Side-chain changes in a minibinder against a Roseisolibacter protein

The starting design was a three-helix, 72-residue minibinder that sat with its first and third helices against the target, a dephospho-CoA kinase/protein folding accessory domain-containing protein from Roseisolibacter. Every structure and outcome here was computed, and none was measured.

Target sequence: MSAADALGLASGTIALRPHDPAWARAFDDEARRIRDALGALPAEVAHVGSTAVPGLAAKPILDLLVGIPRMEDVAAYVAPLEALGYASRGEYGLPGRHYLVRDDAAGRRTHHLNVVPLGGPFWRTHVGFRDALRAQPERRAAYEALKRDLATRHAGDRPAYTEGKAAFIQATLRQADVR

Starting design: RVKEVFTKEEFERYKRLFREVWELNGHYLSDEEIEKKLISFIEKQISLVPNLDEEGKKIVRDILNEFPDQLI

Binder helix 1 paired Arg13 and Arg16 with target Asp157 and Glu163, and laid Trp22 on the target loop running from Tyr92 to Pro95. The binder's Phe41, in helix 2, and Phe67, in helix 3, covered the same loop. Its Glu66 and Asp69 met target arginines, while its terminal Ile72 rested on target His126, Phe129 and Ile169. Each mutant was made from the best design so far, called the template, and compared with it.

The mutant p.Arg16Pro + p.Phe41Tyr was a poorer predicted binder. Tyr41 still lay against target Tyr92 and Gly93, but Pro16 gave up the salt bridge to target Glu163. Proline also disrupts helical hydrogen bonding, making it the likelier cause, though neither change was tested alone.

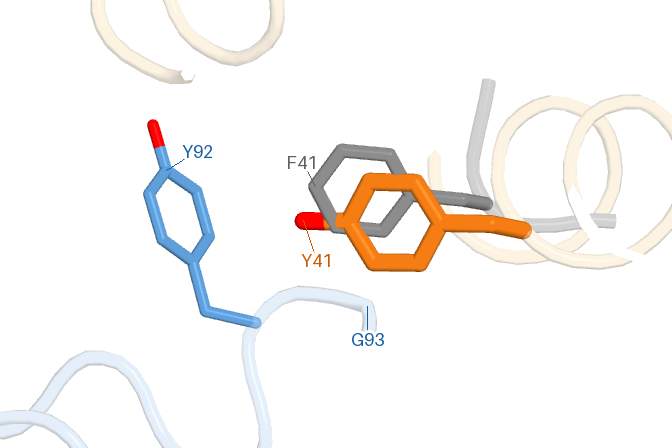
The p.Phe41Tyr change, with the old side chain in gray, the new in orange, and target Tyr92 and Gly93 in blue. These views use one predicted model apiece and draw its polar contacts as dashes; only those that persist from model to model count as bonds in the text.

With p.Glu23Asp + p.Phe67Ile, predicted binding stayed about the same. Glu23, in helix 1, had only grazed target Gln170, so it had little to lose. Ile67 kept target Tyr92 but lost Gly93 and Leu94; binder Leu71 picked up the latter, perhaps compensating.

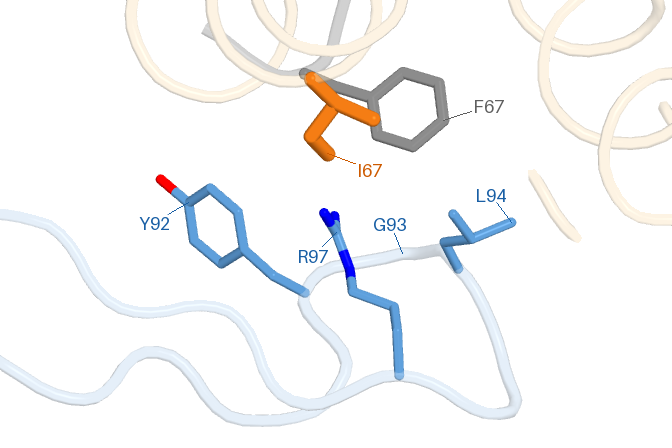
The p.Phe67Ile change beside target Tyr92, Gly93 and Leu94.

Next, p.Ile72Leu gave a comparable predicted binder. The terminal leucine kept target His126, Phe129 and a backbone hydrogen bond to Tyr143, and let go of target Lys165 and Ile169 at no evident cost.

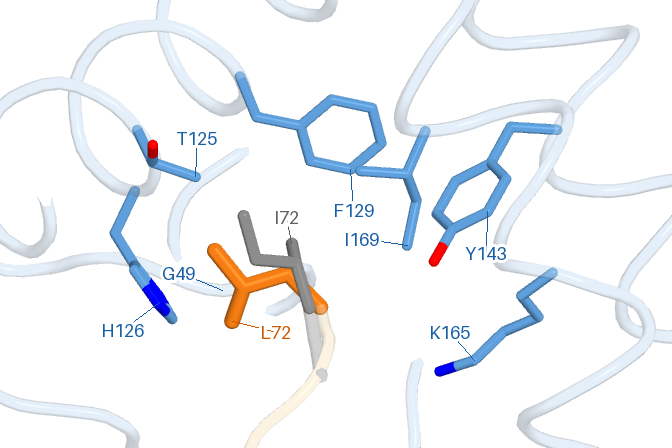
The p.Ile72Leu change among target His126, Phe129, Tyr143 and Ile169.

The pair p.Phe41Thr + p.Glu66Lys made a far poorer predicted binder. It could not be placed reliably, so its contacts were unknown. It removed a ring from target Tyr92 and reversed a charge that had paired with target Arg89 and Arg109; either could have done the harm.

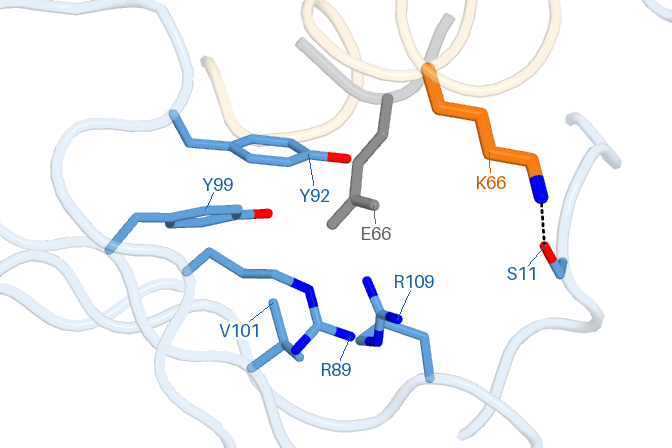
The p.Glu66Lys change with target Arg89, Tyr92 and Arg109.

The mutant p.Arg13Lys + p.Phe41Thr was also a far poorer predicted binder. Lys13 stayed positive but lost the salt bridge to target Asp157, and the small Thr41 merely brushed target Gly93. Thr41 had now featured in two large losses, suggesting, without proving, that the target loop needed a broad ring there.

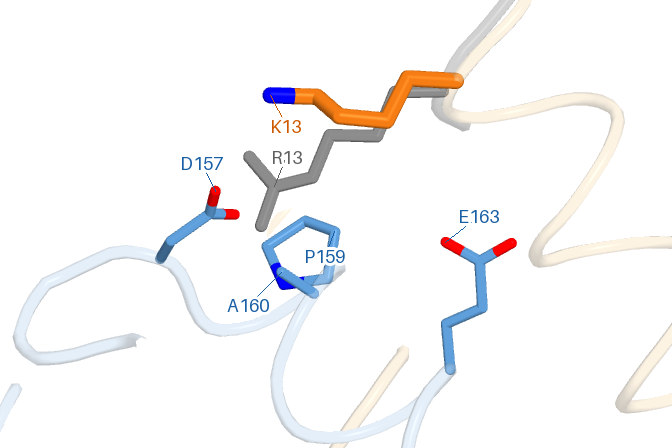
The p.Arg13Lys change near target Asp157 and Pro159.

Introducing p.Asn65Asp + p.Gln70Asn produced a better predicted binder, which became the template. In helix 3, Asp65 stayed on target Pro159 and added a backbone hydrogen bond to target Arg158, whose positive charge may also have suited an acid. The shorter Asn70 kept its hydrogen bond to target Arg97 and reached His112, while binder Leu71 settled against target Leu94 and Phe122. The two changes' contributions could not be separated.

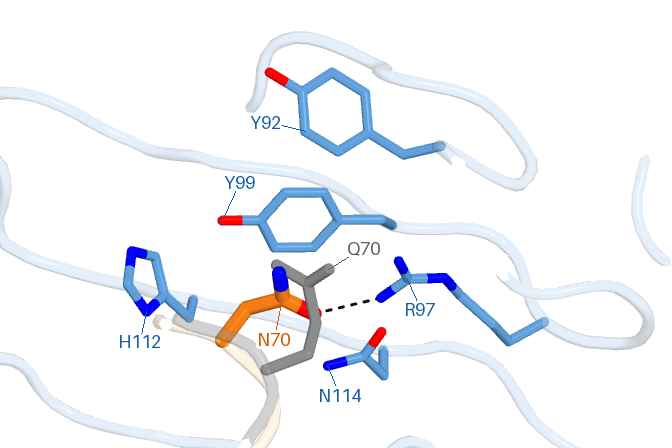
The p.Gln70Asn change with target Arg97, Tyr99 and His112.

After p.Arg61Lys, the design was neither a better nor a poorer predicted binder. This helix 3 position kept its charge and had no lasting contact with the target in either form.

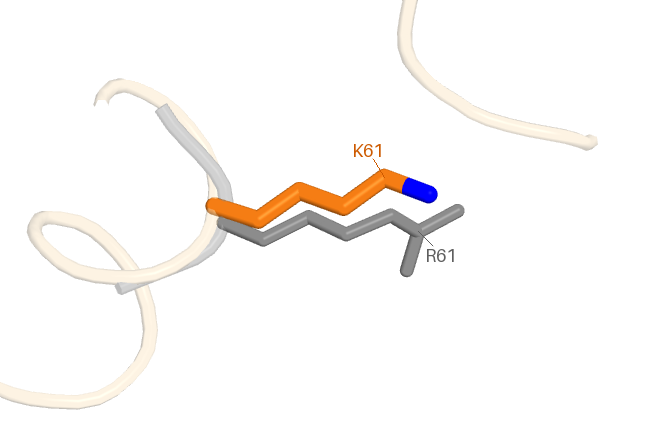
The p.Arg61Lys change, with no target residue near enough to draw.

The combination p.Trp22Tyr + p.Ile72Leu was a better predicted binder and was carried forward. Tyr22 did what tryptophan had done, hydrogen bonding to the backbone of target Gly93 and covering Leu94 and Pro95. Leu72 traded target His126 and Phe129 for Thr162, and binder Ile63 and Phe67 gained contacts with target Tyr92. Leucine alone had been neutral, hinting at a role for Tyr22, but that was on an earlier template.

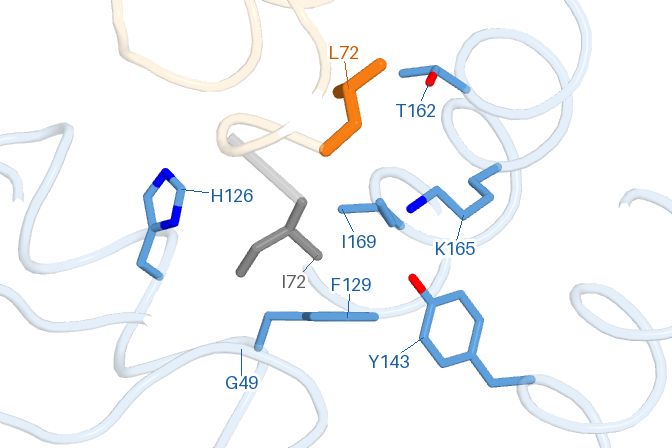
The p.Ile72Leu change among target His126, Thr162, Lys165 and Ile169.

The mutant p.Asp69Glu + p.Leu71Asn was about as good a predicted binder as the template, which was retained. Glu69 preserved the salt bridges to target Lys59 and Arg158, so charge seemed to matter more than length. Asn71 left target Leu94, Arg97 and Phe122 for His126 with no net penalty.

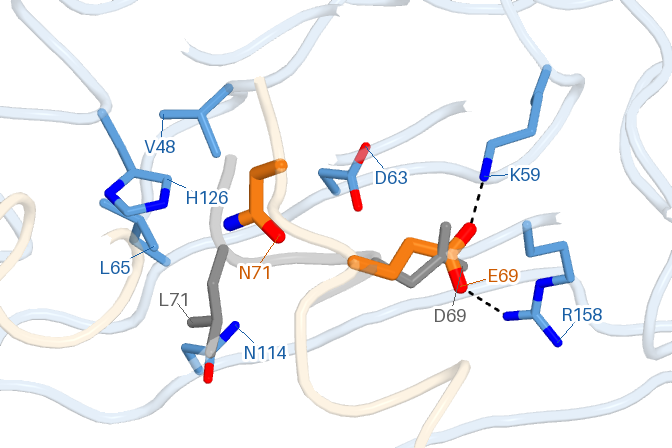
The p.Asp69Glu + p.Leu71Asn changes near target Lys59, His126 and Arg158, with the old binder laid onto the new pose.

On its own, p.Glu66Trp gave a far poorer predicted binder. Glutamate had formed salt bridges with target Arg89 and Arg109 and hydrogen bonds with target Tyr92 and Tyr99. The bulky, neutral tryptophan only leaned on target Ser11, Arg109 and Arg158, apparently a poor substitute for that polar network.

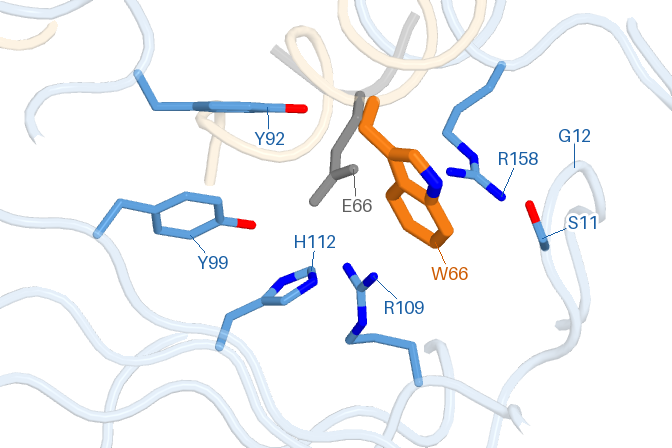
The p.Glu66Trp change with target Tyr92, Tyr99, Arg109 and Arg158.

The single change p.Phe67Leu yielded a poorer predicted binder. Leucine held target Tyr92 but lost Gly93, and binder Leu71 slipped off target Phe122. Isoleucine had been tolerated here alongside another change on an earlier template, so losing the ring was probably not the whole explanation.

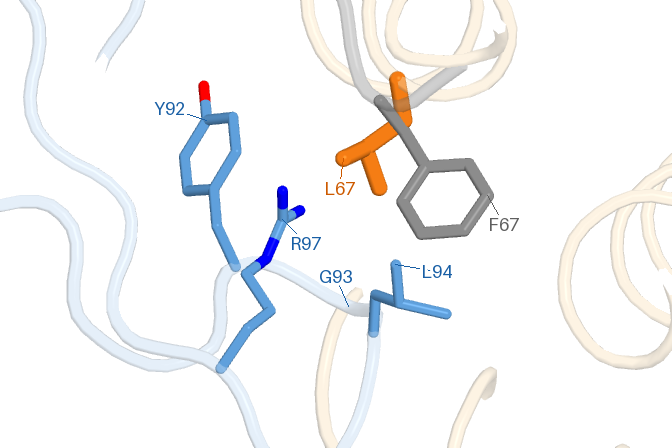
The p.Phe67Leu change beside target Tyr92 and Gly93.

With p.Pro68Leu, the design became a better predicted binder and the new template. Leu68 scarcely reached target Thr162, where proline had rested, so its own contacts did not explain the gain. Removing proline may have relaxed helix 3: binder Asp65 and Asp69 gained contacts with target Arg158 and Tyr161, respectively, although helix 1 lost some, including the Arg16 salt bridge.

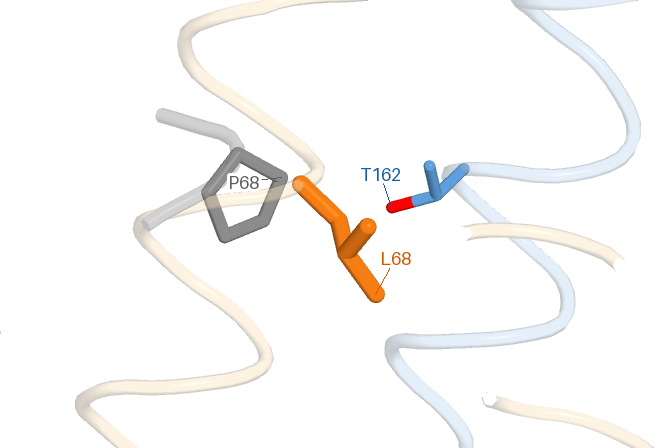
The p.Pro68Leu change next to target Thr162.

The mutant p.Leu24Tyr + p.Asp69Asn was a far poorer predicted binder. In helix 1, Tyr24 left target Gln170 and spread over His126, Ile169 and Leu173. Neutral Asn69 forfeited the salt bridges to target Lys59, Arg158 and Lys165. Since glutamate had been tolerated there, the lost charge was a plausible cause, though tyrosine's bulk could have contributed.

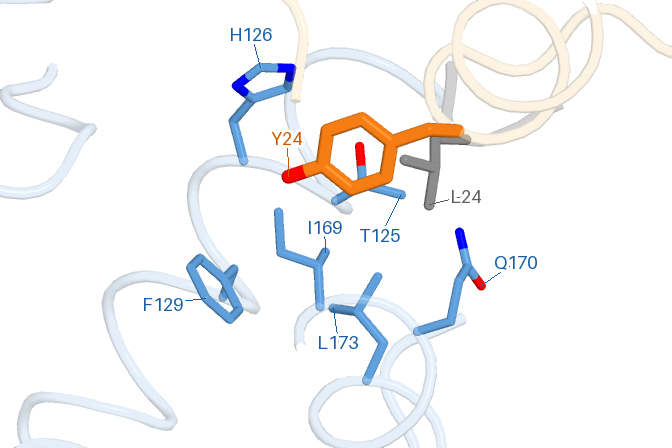
The p.Leu24Tyr change among target Thr125, His126, Ile169 and Leu173.

Then p.Leu68Lys produced a far poorer predicted binder. Lysine put a positive charge close to target Lys59 and Arg158, and the binder shifted, its Arg13 losing a salt bridge to target Glu163. Repulsion probably explained why a position with so little contact could cost so much.

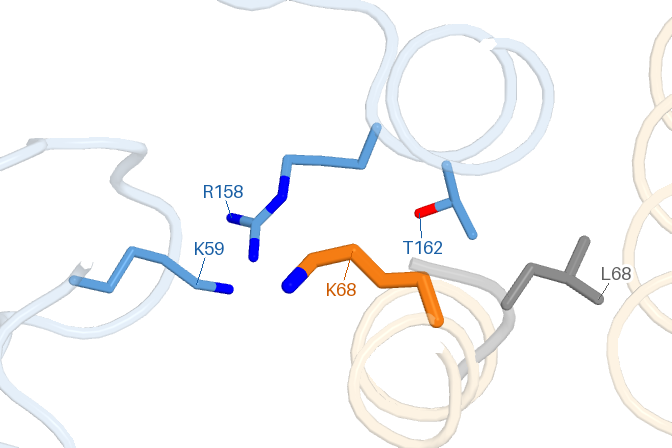
The p.Leu68Lys change near target Lys59, Arg158 and Thr162.

Combining p.Arg13Met + p.Asn25Phe made a poorer predicted binder. Met13 could not keep the salt bridges to target Asp157 and Glu163. Further along helix 1, Phe25 stayed on target Leu94 and Phe122 but lost the hydrogen bond to His126. Nonpolar contact seemingly failed to replace polar pairing at one or both sites.

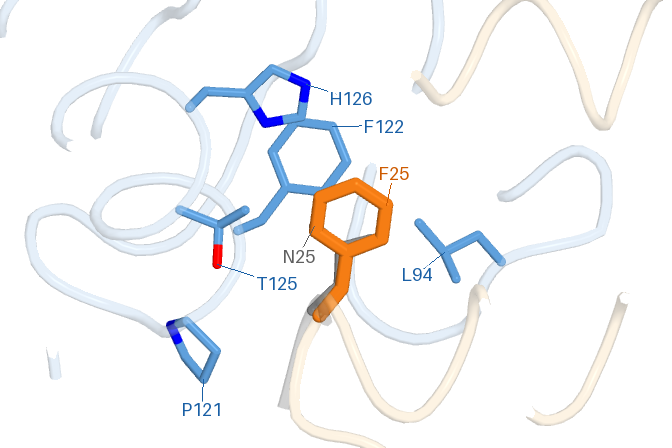
The p.Asn25Phe change with target Leu94, Phe122 and His126.

The double mutant p.Tyr14Arg + p.Leu17Lys was a far poorer predicted binder. Both original helix 1 residues had lain against target Pro159, and neither replacement did. Binder Arg13 also lost its salt bridge to target Asp157. Despite the acids nearby, this patch appeared to favor nonpolar cover over extra positive charge.

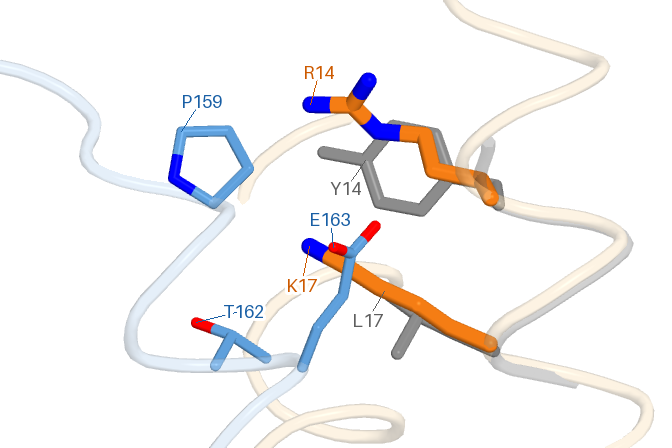
The p.Tyr14Arg + p.Leu17Lys changes near target Pro159, Thr162 and Glu163.

With p.Tyr14Val + p.Asn25Trp, the result was again a far poorer predicted binder. The short Val14 no longer reached target Pro159, and Trp25 touched target Arg97 but lost the hydrogen bond to His126. Both losses echoed earlier mutants, although neither was isolated.

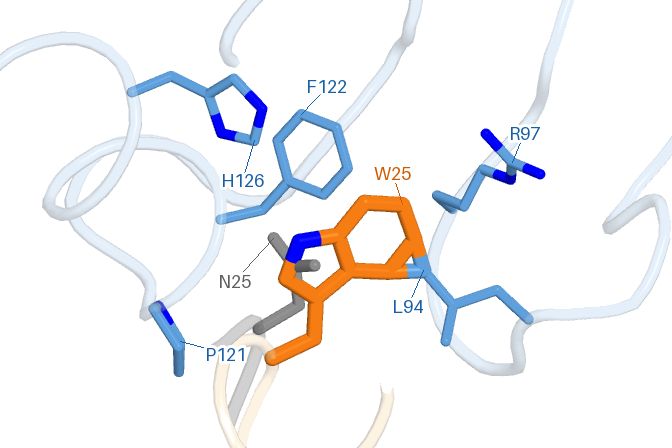
The p.Asn25Trp change among target Leu94, Arg97, Phe122 and His126.

The change p.Leu24Gln gave a poorer predicted binder. Glutamine kept the backbone hydrogen bond to target Thr125 but lost leucine's packing against that residue and Gln170, suggesting a preference for a nonpolar side chain. Binder Asp69 also lost its hold on target Lys165.

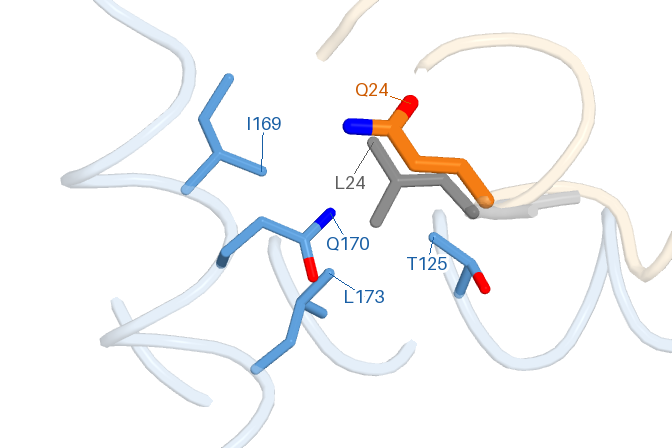
The p.Leu24Gln change beside target Thr125 and Gln170.

The best design overall carried p.Trp22Tyr + p.Asn65Asp + p.Pro68Leu + p.Gln70Asn + p.Ile72Leu. It was a far better predicted binder than the start, with a confidently modelled interface.

Final design: RVKEVFTKEEFERYKRLFREVYELNGHYLSDEEIEKKLISFIEKQISLVPNLDEEGKKIVRDILDEFLDNLL

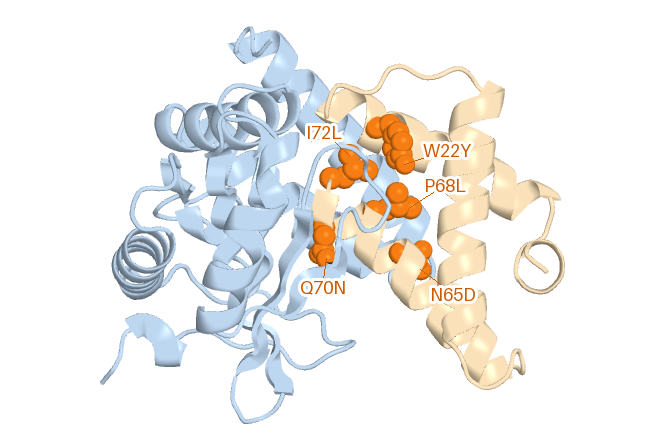
The final complex, with the target in pale blue, the binder in pale orange and the side chains that differ from the start as orange spheres.

The predictions favored a binder that covered the target's Tyr92 to Pro95 loop with aromatic residues at 22, 41 and, less strictly, 67. Along binder helix 1, they favored Arg13 facing target Asp157 and Glu163, Tyr14 and Leu17 over target Pro159, Leu24 on target Thr125, and Asn25 hydrogen bonded to target His126. Several of these preferences rested on paired changes.

In binder helix 3, the predictions favored Asp65 together with Asn70, leucine over proline at 68, and an acid at 69 facing target Lys59, Arg158 and Lys165. Glutamate was preferred at 66, although it was not among the final design's main contacts. They disfavored lysine at 68, tryptophan at 66 and glutamine at 24, as well as mutants that shrank binder Phe41, neutralized binder Asp69 or uncovered target Pro159.